A binder at this site on the Symbiodinium Gins3 protein had a mixed surface to satisfy. Acidic side chains and a lysine lay among exposed aromatic rings and leucines, so covering the hydrophobic groups also meant accommodating the charges beside them.

Target sequence: MPARTRDYWDIDEILAEEYEVMMTSFYNIIGGGVLYPNSGGSRPRDLKAGFKVCVPLGLARKLALRDVVDIELPAHFGEEMQESLRVDPLVCRLGEKSPYYFEAGMKIASLLKQPALEEILMEAFRRRWVEIVTLTPSHGETLSFNPVKDPVHSFFPHTLTAVEEDFSKGSKEAETCFRKYLHKFTHSNIEVASHLVDLPESKRARV

Starting nanobody (VHH): EVQLVESGGGVVQPGGSLRLSCVASRITYGRFSGAWYRQTPGNQRDWLATIKYRGRAFYADSVKGRFTVSRDNAKNTVYLQMNSLRPEDTALYYCRDEFNGYWGQGTLVTVSS

Structure prediction before any mutation:
């Protein structure tokens, strides 16, 4: 798949990285005090080592790849959520958790090296995809209303992520989205860089 | 749900050593990422050290050079070797699974003559 065939996918990737995660810094981060919660008092200029803050995934990911911070698995992808996705992903309100739930989830699972979570996300996406195809009118017609009395069929459309909603509008976008999650993002082995932020003496080469 | 059990706390003389252990059980998903914290009465828990699953370790400045964290992945156990102990090291010591966010119950370390 071409690296830049649709600007829309670049925007979705950027927006998925706004998903907030909890991180703990291993080092004092000069100027990082802006990351503390703004609770009405003065806050330190620097982020102190060992303190936990919520930040966008895009920032946390860059710091974690350099071994500056540790990232906690978010509850939206934790044990209870994984079990819910495994049992019945159609009733999970994924759009409410994130408009880019699967995109953010795949980035988090890759960063934290959780292949089991990747598999759960891919299977959940596949099952929801089948249901979307079942409910979506063929060949670009307006949504064909065939009222099924099954509560899942009436509830499921309200659970959709932004990417799933775009799929419901056209089969070509649906194929692109499906490929994106099934093929995974192309990458080499993950490089582990050990850089000592605020320490002048050492930079760590990739492992 | 992950359960963490600390052990190895006790009373030791200044300059002495102790080794704390943290055994993780019921790990259903992911890998255990062990961290050590300590707490004195009336204060927040202070981060001491973290050891990643593959063995890379990080330390707070206050304990660097005196404390060593290690792990045994076959036993799902993280250790904190504490050397050159000082009276100000007296605290409740906690293990945390930084990946899943769960805390242990704590083990008391007292450094006094």

Every structure here was computed, and every statement about binding rests on prediction rather than measurement. Numbering runs sequentially along each chain, not by an antibody scheme. Substitutions always refer to the binder, and each was made on the template, the best design so far.

In the starting model, binder W47, T50 and F58 gathered around target F26, while F99 lay against target L73, L112 and Q114. Binder K52, R56, R96 and E98 formed salt bridges with target D70, D67, E72 and K52, respectively.

## Trial 1

Y29T with E98S was predicted to be roughly affinity-neutral. In CDR1, Y29 had packed against target E79 and Q82, whereas threonine only grazed the surface. In CDR3, serine gave up the salt bridge to target K52, and binder Y37 also lost its hydrogen bond to that lysine. New packing of binder T28 against target E79 may have compensated. The template was unchanged.

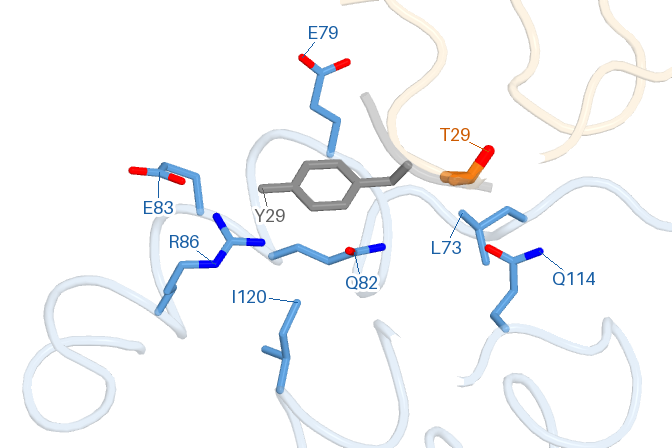
Y29T near target E79 and Q82, with the old side chain gray, the new one orange and target residues blue. Here and below, any dashes link polar atoms that lie close in one sampled model; the description keeps to bonds found in a majority of the models.

## Trial 2

The Y29S, R56N variant lost much of its predicted affinity. No reliable pose emerged, so the new contacts were unknown. R56 in CDR2 had both leaned on target D67 and paired with its charge, which a short, neutral asparagine was unlikely to replace. Serine also removed the ring at 29.

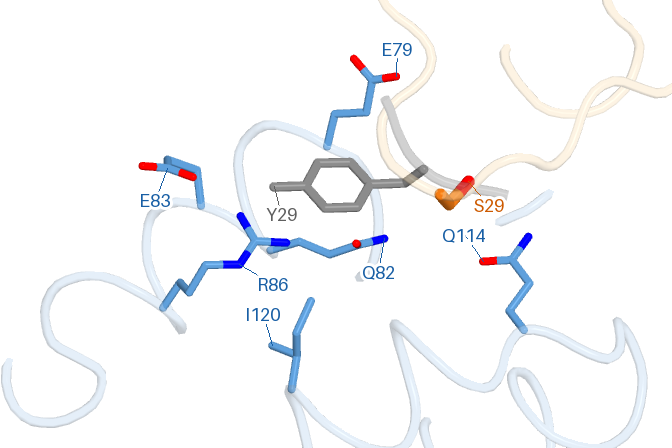
Y29S near target E79, Q82 and Q114.

## Trial 3

With Y29S and K52L, the modelled interaction was severely undermined, and the binder could not be placed with confidence. Leucine could not reproduce the salt bridge from binder K52 to target D70. Y29S was shared with the previous trial, however, so the charge alone could not be blamed.

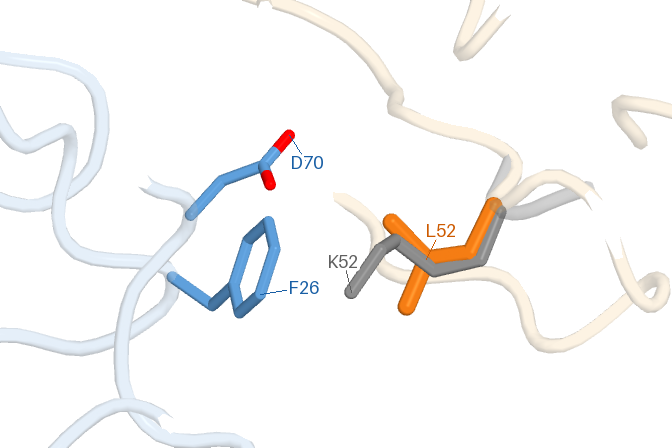
K52L beside target F26 and D70, overlaid on the template's pose.

## Trial 4

The G30R, F58L variant, modelled with the target, seemed a far weaker binder and had no dependable pose. The backbone of G30 had hydrogen-bonded to target Q114, and F58 had packed against target F26, Y27 and D67. Arginine may have crowded CDR1, or leucine may have covered the aromatic patch less well.

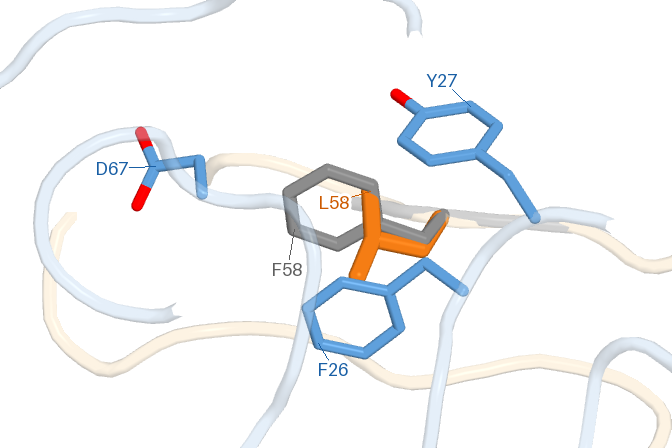
F58L beside target F26, Y27 and D67, overlaid on the template's pose.

## Trial 5

For R26I with G30S, predicted binding went up, and this variant became the template. The contacts did not explain why. Binder position 26 made no steady contact before or after, S30 lost the backbone hydrogen bond to target Q114, and binder R54 now sat near the like-charged target K113. Binder Y29 no longer held steady contacts either.

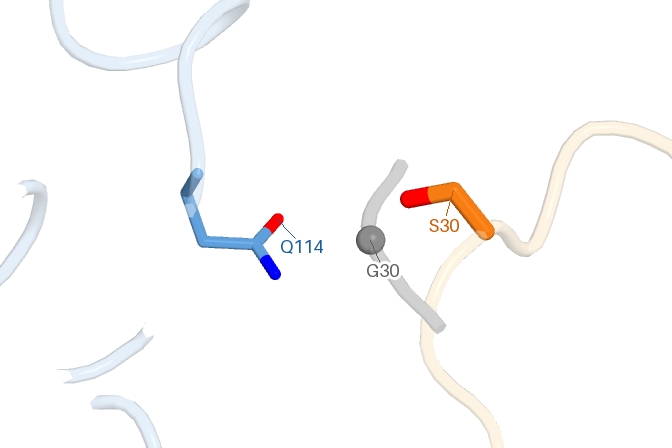
G30S near target Q114.

## Trial 6

Y29M, S30G and F99L together were predicted to enhance affinity and were carried forward. Methionine packed against target E79, restoring a CDR1 contact, while the returning glycine just brushed target Q114. L99 kept phenylalanine's backbone-to-backbone hydrogen bond with target L73 and its packing against L73 and L112, though not Q114. An aliphatic side chain apparently sufficed beside these leucines, but no single substitution could be credited.

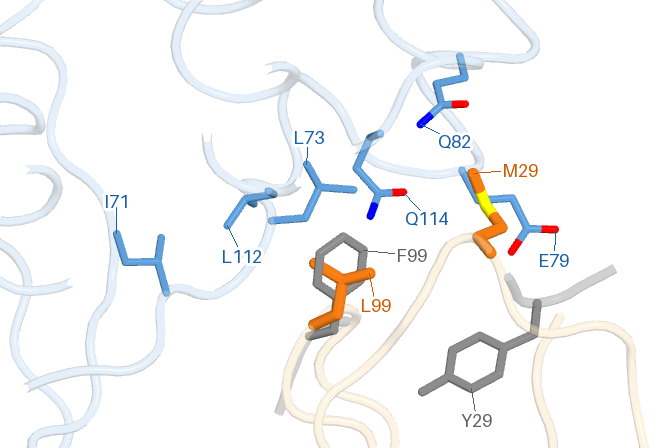
F99L and Y29M among target L73, E79, Q82, L112 and Q114.

## Trial 7

The I26R, R54Q variant gained predicted affinity and became the template. Neither new residue touched the target steadily. Neutral glutamine removed the positive charge that CDR2 had held near target K113, and relief of that repulsion was a plausible explanation, although the return of R26 was not tested separately.

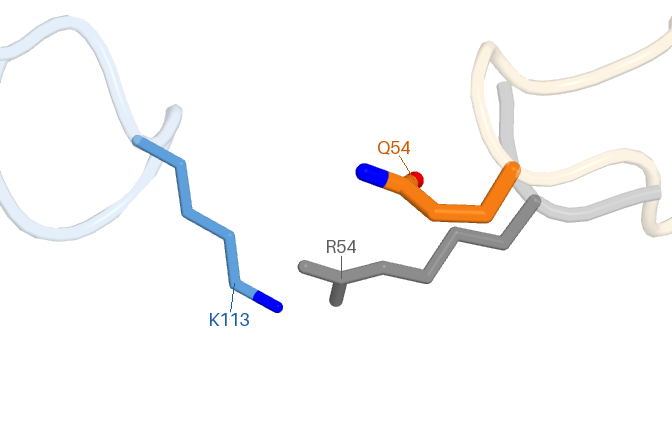
R54Q near target K113.

## Trial 8

With S33A, L99M and Y102T, the computed interaction was badly undermined, leaving no trustworthy pose. In the template, S33 in CDR1 hydrogen-bonded to target D70, and Y102 in CDR3 to target E79. Alanine had no hydroxyl, and threonine's probably fell short. Methionine may also have fitted the leucine patch differently.

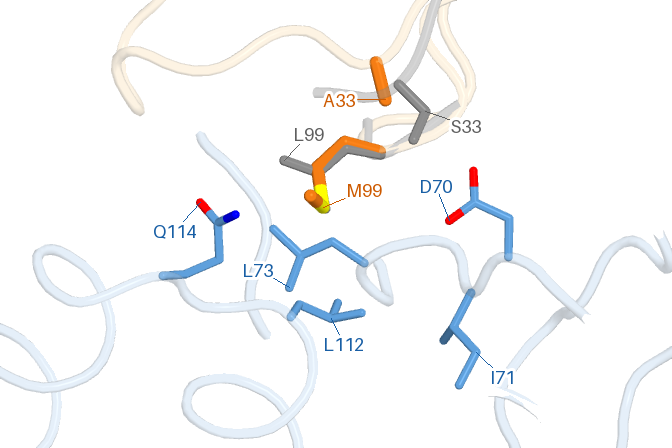
L99M and S33A near target D70, L73 and L112, overlaid on the template's pose.

## Trial 9

The R31L, L99P, Y102F variant appeared a much weaker binder in the model. L31 gained packing against target K113 and Q114, where arginine had only skimmed Q114. Proline kept the backbone hydrogen bond to target L73 but lost leucine's packing, and F102, lacking the hydroxyl, lost its bond to target E79. Binder M29 also came off E79, and binder E98 approached the like-charged target E72. These costs apparently outweighed the new contact.

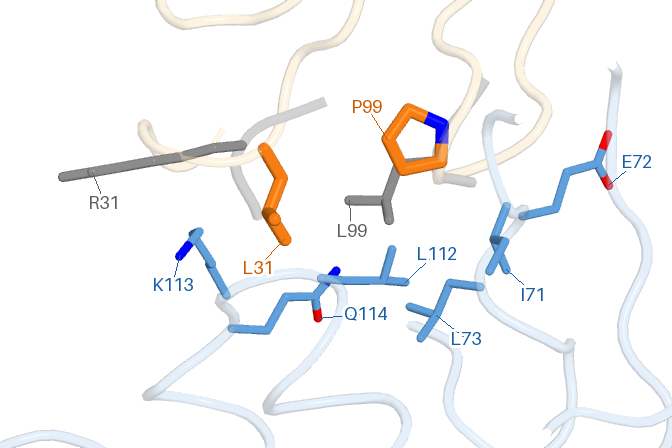
L99P and R31L near target L73, L112, K113 and Q114.

## Trial 10

For S33H, R56V and N100Y, predicted binding fell sharply, and the pose was uncertain. Valine could not form the salt bridge to target D67, and histidine replaced the small hydroxyl donor to target D70. N100 had only lightly touched target E72 and L73, and there may have been no room for tyrosine.

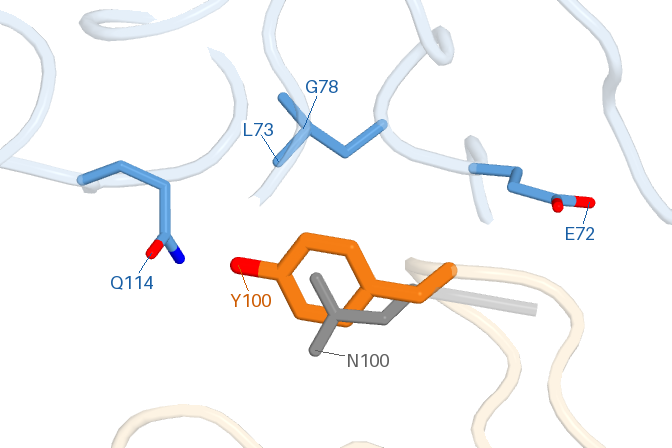
N100Y near target E72 and L73, overlaid on the template's pose.

## Trial 11

M29H, G30S and R56K together were predicted to reduce affinity greatly, with no credible pose. M29 had packed against target E79 and Q82, and histidine may have suited that surface less well. Lysine kept the charge facing target D67 but lacked arginine's flat guanidinium group. G30S had been part of an earlier gain, making it a less obvious suspect.

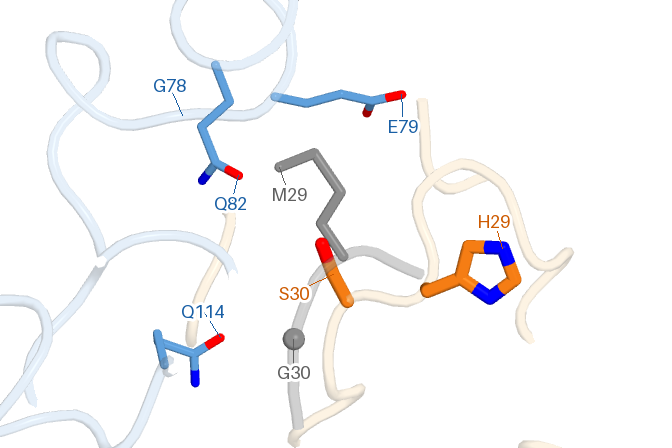
M29H and G30S near target E79, Q82 and Q114, overlaid on the template's pose.

## Trial 12

The R31K, F58L, Y102W variant suffered a large loss of predicted affinity and found no convincing pose. R31 had scarcely engaged the target. The likelier causes were the missing ring against target F26 and Y27, and an indole in place of the phenol that had bonded to target E79.

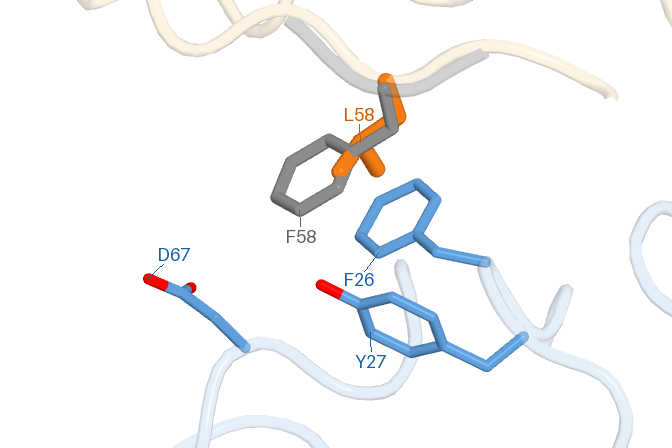
F58L beside target F26, Y27 and D67, overlaid on the template's pose.

## Trial 13

With T50I and F58L, the modelled interaction was heavily undermined and could not be positioned reliably. Both original CDR2 residues had packed against target F26. The replacements were hydrophobic, which suggested that shape mattered here as well. F58L had accompanied a large predicted loss each time, though never alone.

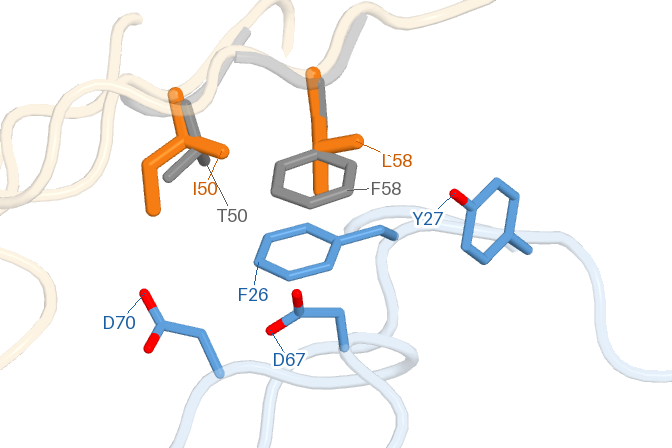
F58L and T50I near target F26, Y27 and D70, overlaid on the template's pose.

## Trial 14

Modelled with the target, the M29G, R56N variant looked a far weaker binder, without a settled pose. Glycine left no side chain to pack against target E79 and Q82, and asparagine again removed the charge paired with target D67.

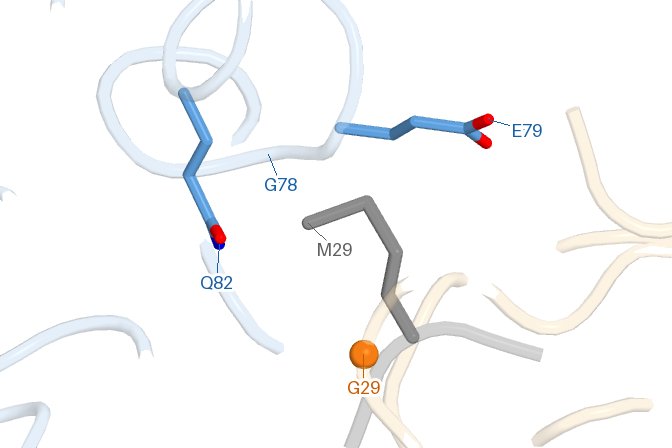
M29G near target G78, E79 and Q82, overlaid on the template's pose.

## Trial 15

For S33D with R96K, predicted binding dropped steeply. K96 kept arginine's salt bridge to target E72 and its proximity to target K52. D33, however, exchanged a hydrogen bond to target D70 for a like-charge approach, and binder E98 also came close to D70. This crowding of carboxylates probably outweighed new contacts from binder E1 to target E79 and binder R31 to target K113.

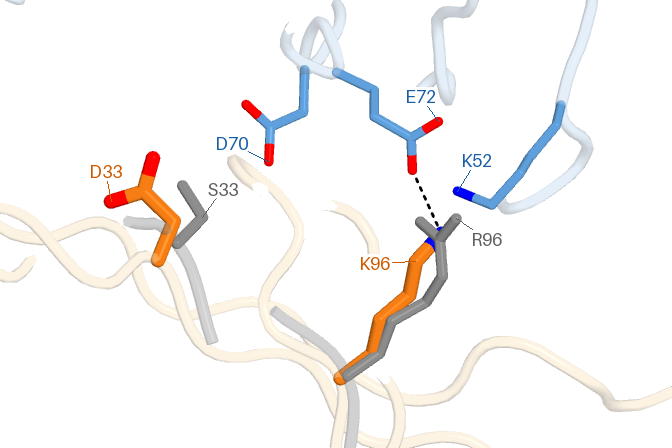
R96K and S33D near target K52, D70 and E72.

## Trial 16

S33I, R96Q and E98R together were predicted to be strongly affinity-reducing, and no pose was well supported. Isoleucine could not hydrogen-bond to target D70, and glutamine lacked the charge for target E72. Arginine put a positive charge where E98 had paired with target K52, potentially more disruptive than the serine tried earlier.

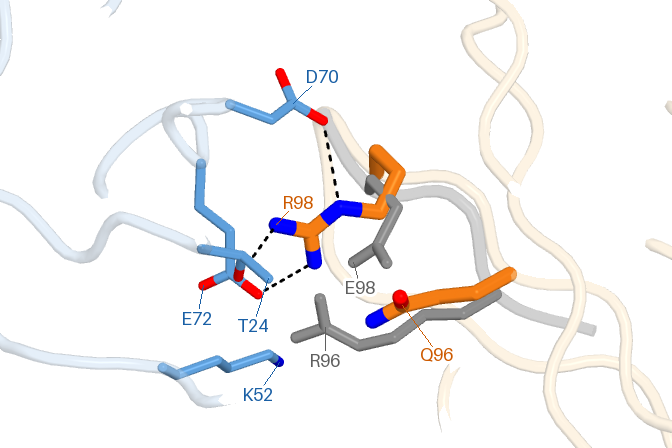
E98R and R96Q near target K52, D70 and E72, overlaid on the template's pose.

## The final design

The best design was the template from trial 7. It differed from the start by Y29M, R54Q and F99L, and was predicted to bind far better, with a confidently modelled interface.

Final sequence: EVQLVESGGGVVQPGGSLRLSCVASRITMGRFSGAWYRQTPGNQRDWLATIKYQGRAFYADSVKGRFTVSRDNAKNTVYLQMNSLRPEDTALYYCRDELNGYWGQGTLVTVSS

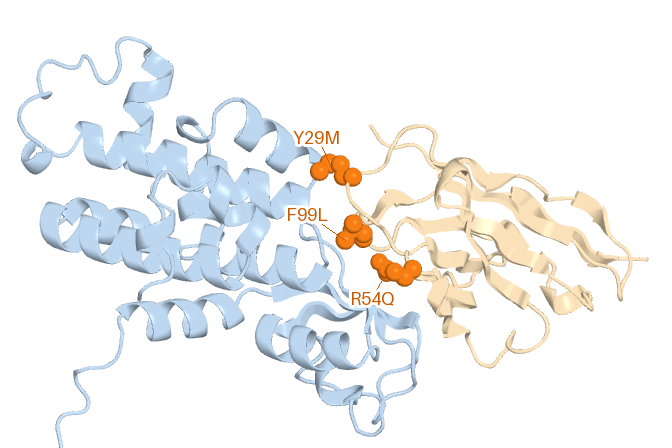
The final complex, with the target pale blue, the binder pale orange and side chains that differ from the start as orange spheres.

## What the target wanted

The predictions favored covering both hydrophobic patches, although most positional preferences were inferred from combined substitutions. Binder W47, T50 and an aromatic F58 enclosed target F26, with F58 also reaching Y27. Leucine at binder 99 packed against target L73 and L112 while bonding to the L73 backbone. Methionine at binder 29 suited target E79 and Q82.

The target's acids were best met by hydroxyls and positive charges: binder S33 for D70, Y102 for E79, R96 for E72, and R56 for D67, joined there by binder K52 in the final model. Binder Y37 and E98 engaged target K52, though both contacts were lost in one variant at little predicted cost.

The predictions argued against like charges, whether an acid at binder 33 facing target D70 or, more tentatively, arginine at binder 54 near target K113. They also disfavored proline at 99, leucine at 58, and every combination that replaced S33, R56 or Y102.